Tuning a nanobody against a cyanobacterial DUF1997 protein

The surface covered by this nanobody is a stretch of beta strands, bordered by an acidic loop and a helix, on a DUF1997 domain-containing protein from Cyanobacteriota. Every structure and every effect on binding described here was computed, not measured.

Target sequence: MKQDSAEYQTFEASDENYYPDVSFRQPESGSADAPEEVEPIWFQTHFEDSMEMYADAETVAKHLNNHKTWFCQCASPMKAEPIGENGYDLLIGRFGAFGYRVEARIGLELLPPDAEGCYLIQTIPVPDYTSPGYEVDFRSAMKLVEIPSQEFAADWPSAERAKLPPAITSATWKLDLAVGVCFPKFIRSMSQPLIEKTGDALLEKIIKQVNRRLTYKTQLVFHESLGIPFPKNPKKH

Starting nanobody: EVQLVESGGGVVQPGGSLRLSCVASRITVSGRAMAWYRQTPGNQRDWLATIFRGDRPLYADSVKGRFTVSRDNAKNTVYLQMNSLRPEDTALYYCRDTRYRYWGQGTLVTVSS

Co-folded model of the target and the binder:
Amino acid sequence: MKQDSAEYQTFEASDENYYPDVSFRQPESGSADAPEEVEPIWFQTHFEDSMEMYADAETVAKHLNNHKTWFCQCASPMKAEPIGENGYDLLIGRFGAFGYRVEARIGLELLPPDAEGCYLIQTIPVPDYTSPGYEVDFRSAMKLVEIPSQEFAADWPSAERAKLPPAITSATWKLDLAVGVCFPKFIRSMSQPLIEKTGDALLEKIIKQVNRRLTYKTQLVFHESLGIPFPKNPKKH
Amino acid sequence: EVQLVESGGGVVQPGGSLRLSCVASRITVSGRAMAWYRQTPGNQRDWLATIFRGDRPLYADSVKGRFTVSRDNAKNTVYLQMNSLRPEDTALYYCRDTRYRYWGQGTLVTVSS
């Protein structure tokens, strides 16, 4: 009997210590059946992260601005379809907690950088779709910062540091995620503050794993598509 | 500290309308989901409506079609437009910031003939 990926999300959870077991029993009353008179219970997380691109900021910005060339590939195996100029209809996957599961589908908008060079990604409505018993409120604000390679790779062996261009670009972001779920009655009878704290911790674990995977795929696609060397820090992965 | 101040309550006749306001300080209403509740004496608070960051509303069945939640980001304010009011809508009305899970002091609505 195999408990393989039949009920797992499309992204990898390589560290089982960071992901709760998402093989929960499929809830009978999925979120689609009970939204109208049920107050959402909210879960939230916020954190900062960064990814390194081994090119100058102008080269990185040109690539990032052309999101149609990379977004769907980086989102794979999550299914993504374009919405208008800067949006995507994204099937995130299935998520579960407290014996209850929901399949998450969201719209994301990847805005062009503003006058200060800030990239905003945020949730938008999916046309002709109303999420059944859940809402996702995501916002990420990213900036590009050039860093001298000698500063960035100060602790690298000299041979590996020499493979870097004179400056690299760090894409640094703050993200803010809130998820509201209209749970069935048996869950709502539990202590709401306890549910909120437990769900916040679970959400944080899930989004950090998704973020880590998408960060790596974005770096990989950028460097491979442009033929830019992507040496690794020997002390990191 | 986060503060939420409700206003706009008062006495109205059945069938009347009121618009409640919730002014937030030390947070921005545009960056989060905001909600309205009401409470009658001796009962727990009843959820009425939620407005999400993308301005999508969600309503309890008891008020759907009669109440409308909205926001004005420039004034950092969330509104609850209440139409076709009934005596059973008499209650203390609260707004809530779902992320910090704070409550306001409430504003009293009385619907009586």

Residues are numbered sequentially along each chain, not by an antibody scheme. At the start, the binder's Ala33, Phe52 and Thr98, one from each binding loop (CDR), surrounded target Trp42, while framework residues Tyr37, Trp47 and Leu58 met the acidic loop. The binder's Arg53, Arg56, Arg99 and Arg101 formed salt bridges with the strands and helix.

The first design carried G31Y in CDR1, where glycine only grazed target Asp137. The substitution was predicted to be harmless but of no benefit, and was not kept. Tyrosine also only grazed Asp137, so its ring apparently found little to pack against.

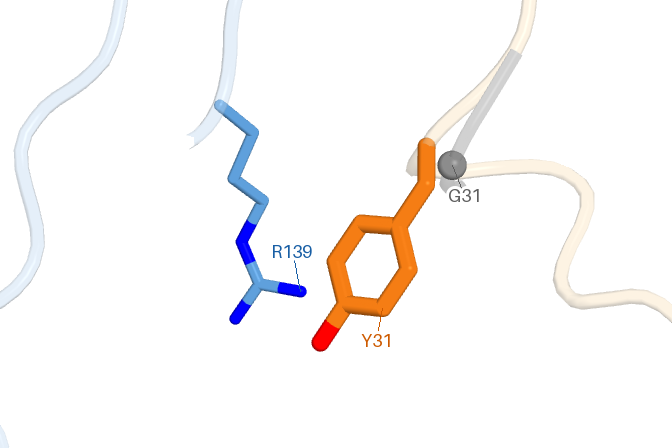
G31Y near target Arg139, with the old residue in gray, the new one in orange and the target in blue. Only one of the repeated predictions is pictured each time, with dashes for its possible hydrogen bonds; the text counts only contacts that most of the models share.

L58Y replaced the framework leucine that rested on target Pro40. This design was a far poorer predicted binder and was dropped. It could not be placed on the target with confidence, so no contacts explain the loss.

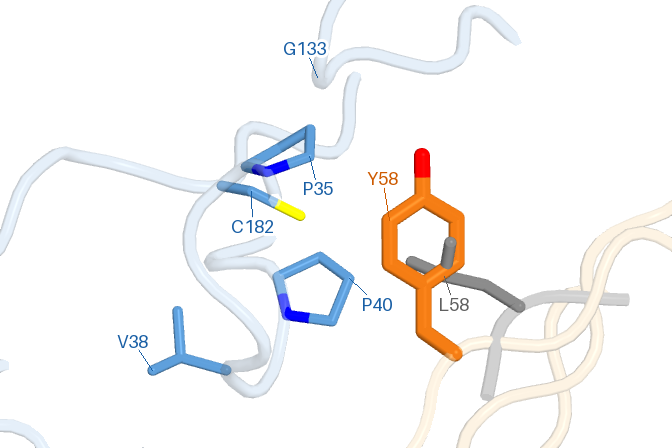
L58Y with target Pro35, Val38, Pro40, Gly133 and Cys182.

G54Y+R99F changed a CDR2 glycine with no lasting target contact and a CDR3 arginine that touched target Gln44 and Ala178 and paired with Asp137 and Asp176. The predicted effect was positive, making this the best design so far. Tyr54 lay against target Ile124 and Pro125 and hydrogen-bonded to the backbone of Thr123. Phe99 gave up the salt bridges and packed against target Gln44, Asp176, Leu177 and Ala178. Added nonpolar contact may explain the gain, but neither substitution can be credited alone.

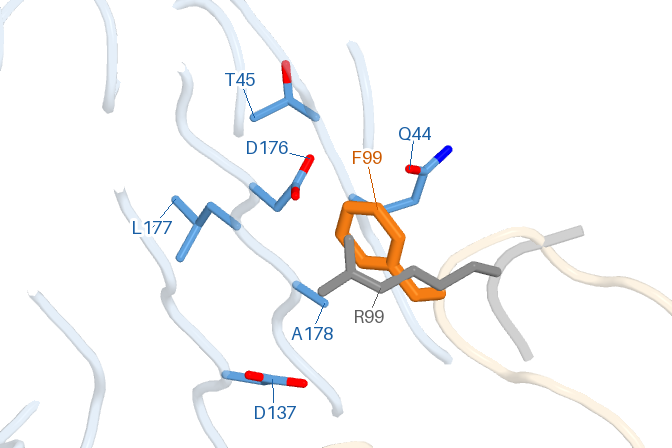
R99F among target Gln44, Asp137, Asp176, Leu177 and Ala178.

T28D+T98P+F99R was built on that design. Thr28 in CDR1 had no stable partner, Thr98 touched target Trp42, and Phe99 covered the patch around target Ala178. The result was predicted to bind more tightly, and all three substitutions were carried forward. Asp28 found no partner either, Pro98 stayed on Trp42, and the restored Arg99 hydrogen-bonded to target Gln44 and paired with Asp137. Elsewhere, the backbone of binder Tyr59 bonded to target Glu37, while binder Arg101 lost its links to target Trp42 and Asp200. Proline may have stiffened CDR3, though its share was not isolated.

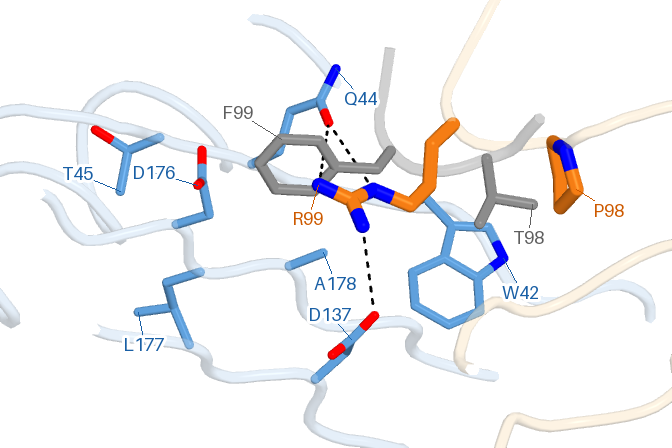
F99R and T98P beside target Trp42, Gln44, Asp137 and Ala178.

R53V+Y54S+L58S shortened three side chains. Arg53 in CDR2 had bonded to target Gln122, Thr123 and Asp137, Tyr54 had covered Ile124 and Pro125, and Leu58 had touched Glu37 and Pro40. The combination was expected to reduce affinity sharply and was discarded. Val53 and Ser54 hardly reached the target, Ser58 hydrogen-bonded to Glu37 but left Pro40, and binder Phe52 came off target Trp42. Lost packing at several sites probably added up.

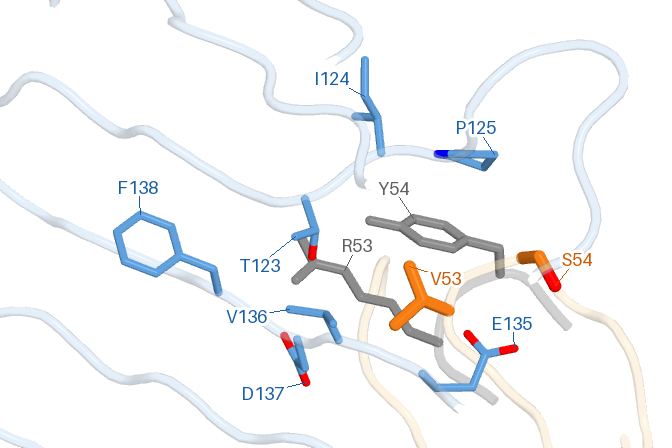
R53V and Y54S with target Thr123, Ile124, Pro125, Glu135 and Asp137.

R53I changed only the arginine, which paired with target Asp137 but also lay near the like charge of target Arg139. Predicted binding was essentially unchanged, and arginine stayed. Isoleucine packed against target Glu135 and Asp137. That packing, with relief from repulsion, may have offset the lost polar bonds.

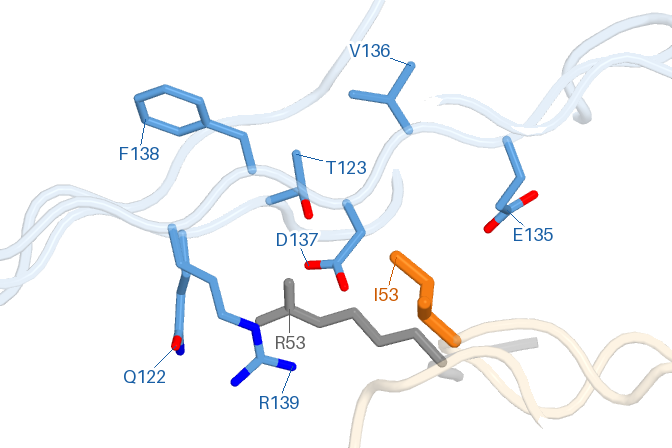
R53I near target Gln122, Thr123, Glu135, Asp137 and Arg139.

L58R put a positive charge where leucine touched target Glu37 and Pro40. It was predicted to be very harmful. Arginine formed a salt bridge with Glu37 and reached target Cys182, but it left Pro40, and binder Tyr59 lost its backbone bond. An exposed charge pair, which competes with water, was probably poor compensation for nonpolar packing.

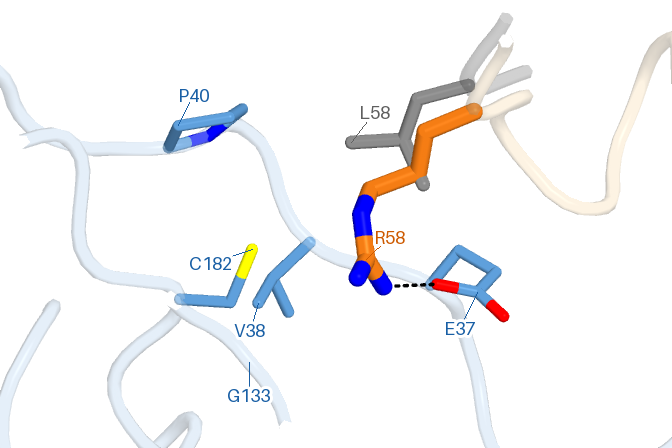
L58R with target Glu37, Val38, Pro40, Gly133 and Cys182.

L58M exchanged the same leucine on target Pro40 for a longer, unbranched nonpolar side chain. The design was predicted to bind more weakly. Methionine kept the Glu37 and Pro40 contacts and added Cys182, but the Tyr59 bond disappeared and binder Arg56 left target Thr130. Hydrophobicity alone seemed insufficient: leucine's shape may also let its neighbors settle against the target.

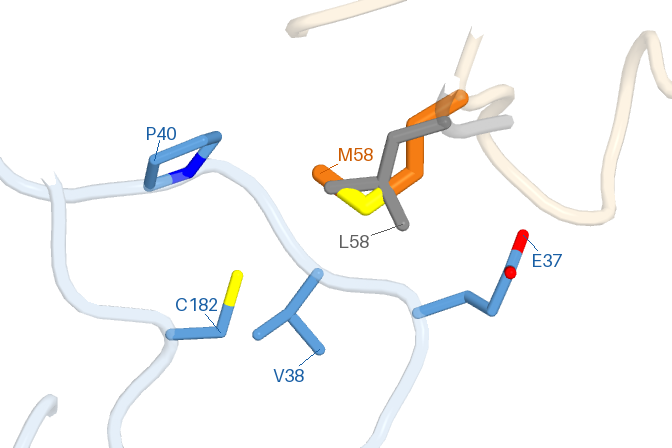
L58M beside target Glu37, Val38, Pro40 and Cys182.

L58K placed a flexible, amine-tipped chain where leucine met target Glu37 and Pro40. The predicted effect was strongly negative, so leucine again remained. Lysine touched only target Cys182, and the Tyr59 and Arg56 contacts lost with methionine were lost here too. Leaving Pro40 as well may explain the larger penalty.

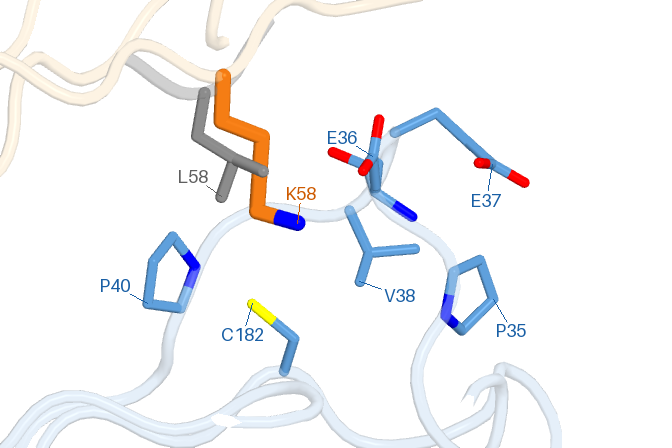
L58K among target Glu36, Glu37, Val38, Pro40 and Cys182.

R53K+R56N altered the CDR2 arginines that paired with target Asp137 and Glu135, respectively. This was a poorer predicted binder and was set aside. Lys53 kept its salt bridge and bonded to target Thr123, though no longer to Gln122, while Asn56 merely brushed Glu135. Since position 53 had tolerated isoleucine, the loss of Arg56 is the likelier cause, although it was not tested alone.

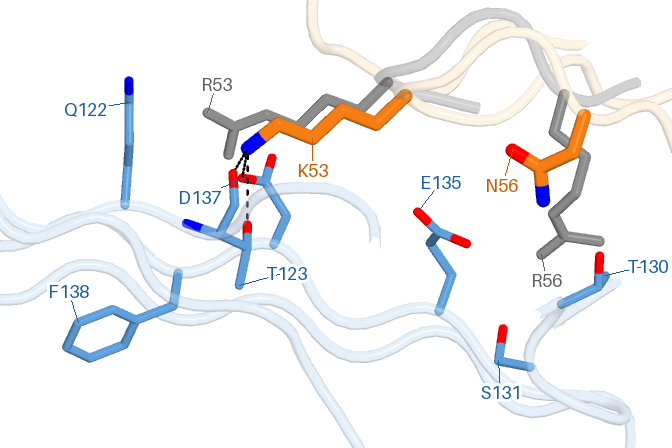
R53K and R56N with target Gln122, Thr123, Thr130, Glu135 and Asp137.

In F52L+L58F+P98A, the old Phe52 had contacted target Pro40, Trp42 and Glu135, Leu58 had met Glu37 and Pro40, and Pro98 had leaned on Trp42. The set was predicted to be harmful and was not kept. The nanobody adopted a different pose, with Leu52 and Phe58 on Trp42 and Ala98 just reaching target Glu39. With the whole binder shifted, no single substitution can be blamed.

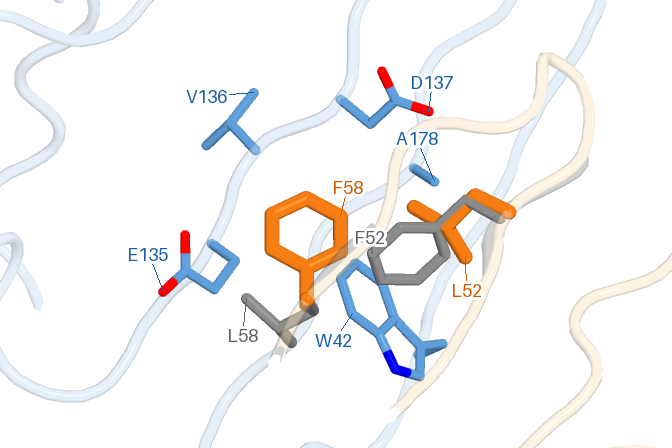
L58F and F52L near target Trp42, Glu135 and Asp137, with the old binder laid onto the new pose.

Y100Q replaced a CDR3 tyrosine that had no consistent contact with the target. It was expected to enhance affinity and gave the best design so far. Glutamine had no consistent contact either, so the interface offers no clear explanation.

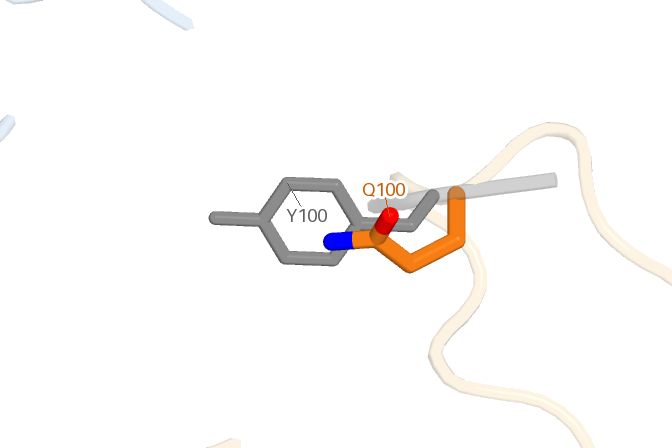
Y100Q, with no target residue close enough to draw.

L58Y was then made in this new background, where leucine still touched target Glu37 and Pro40. The design was predicted to bind much more weakly and was rejected. Tyrosine lay against Glu37 and Cys182, off Pro40, and binder Arg56 traded its salt bridge with target Glu135 for a bond to the Ser131 backbone. The bulky ring seems to have disturbed its neighbors.

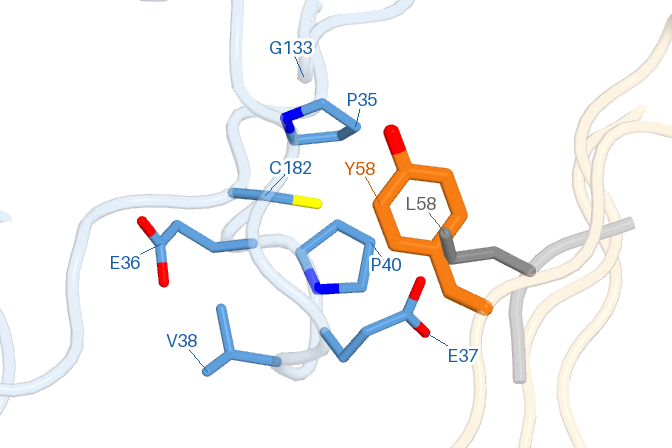
L58Y with target Glu37, Val38, Pro40, Gly133 and Cys182.

R99V removed the arginine that packed against target Trp42, Gln44 and Ala178 and paired with Asp137. The substitution was predicted to be helpful and was kept. Valine preserved that packing and the backbone hydrogen bond to Gln44, without the salt bridge. Binder Gln100 now bonded to Gln44 too, and binder Arg101 regained the Trp42 backbone. A compact, beta-branched residue, which favors an extended backbone, may have seated CDR3 better along this strand.

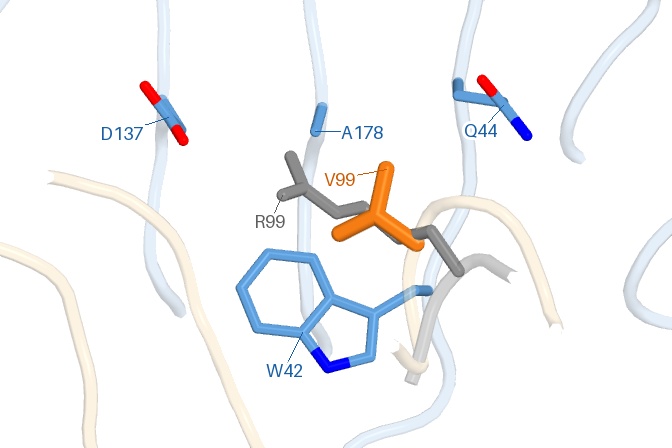
R99V among target Trp42, Gln44, Asp137 and Ala178.

With Val99 in place, L58Y again replaced the leucine on target Pro40. The predicted effect was negative, and leucine was retained. Tyrosine only skimmed target Ser131, Tyr134 and Cys182, while binder Arg53 and Arg56 lost packing. The altered CDR3 apparently did not make the site suitable for a ring.

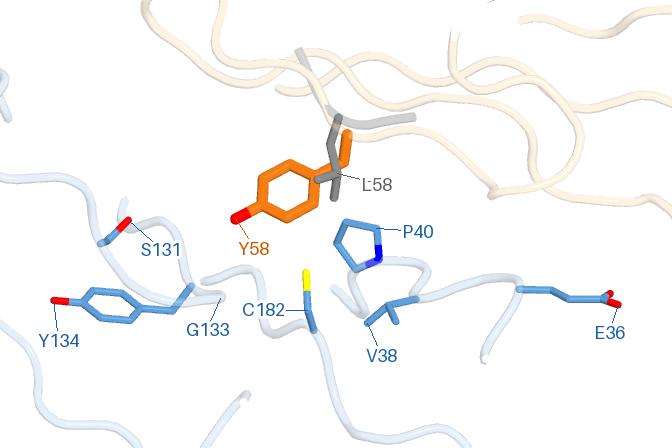
L58Y near target Pro40, Ser131, Tyr134 and Cys182.

The best design overall was T28D+G54Y+T98P+R99V+Y100Q, a far better predicted binder than the starting nanobody, with a confidently modelled interface.

Final sequence: EVQLVESGGGVVQPGGSLRLSCVASRIDVSGRAMAWYRQTPGNQRDWLATIFRYDRPLYADSVKGRFTVSRDNAKNTVYLQMNSLRPEDTALYYCRDPVQRYWGQGTLVTVSS

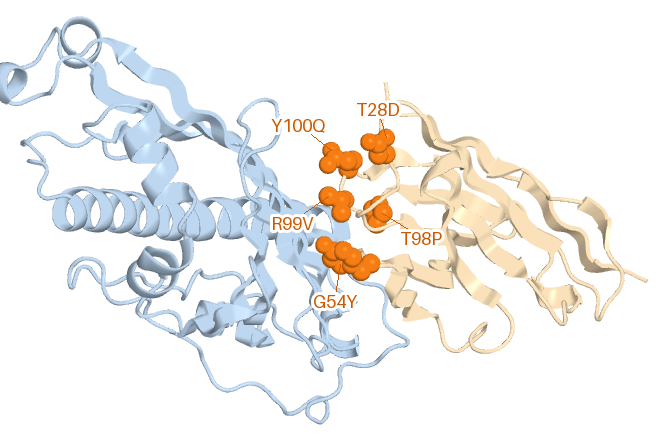
The final complex, with the target in pale blue, the binder in pale orange and side chains that differ from the start as orange spheres.

Against this target, the predictions favor a nonpolar cluster around its Trp42, supplied by the binder's Ala33, Phe52, Pro98 and Val99. At position 99, compact valine was preferred to arginine despite the lost salt bridge. Binder Tyr54 extends the packing onto target Ile124 and Pro125, though it arrived with another substitution, as did Pro98 and the noncontacting Asp28. Glutamine was favored over tyrosine at position 100. Around the cluster, the models favor keeping binder Arg56 opposite target Glu135 and binder Arg101 opposite target Glu196 and Asp200, although Arg101 was never varied. Position 53 accepted either arginine or isoleucine.

On the acidic loop, the predictions favor the framework as it began, with Tyr37, Trp47 and especially Leu58 on target Pro40. The changes to avoid are aromatic, positively charged or longer side chains at position 58, and shrinking several contact residues at once.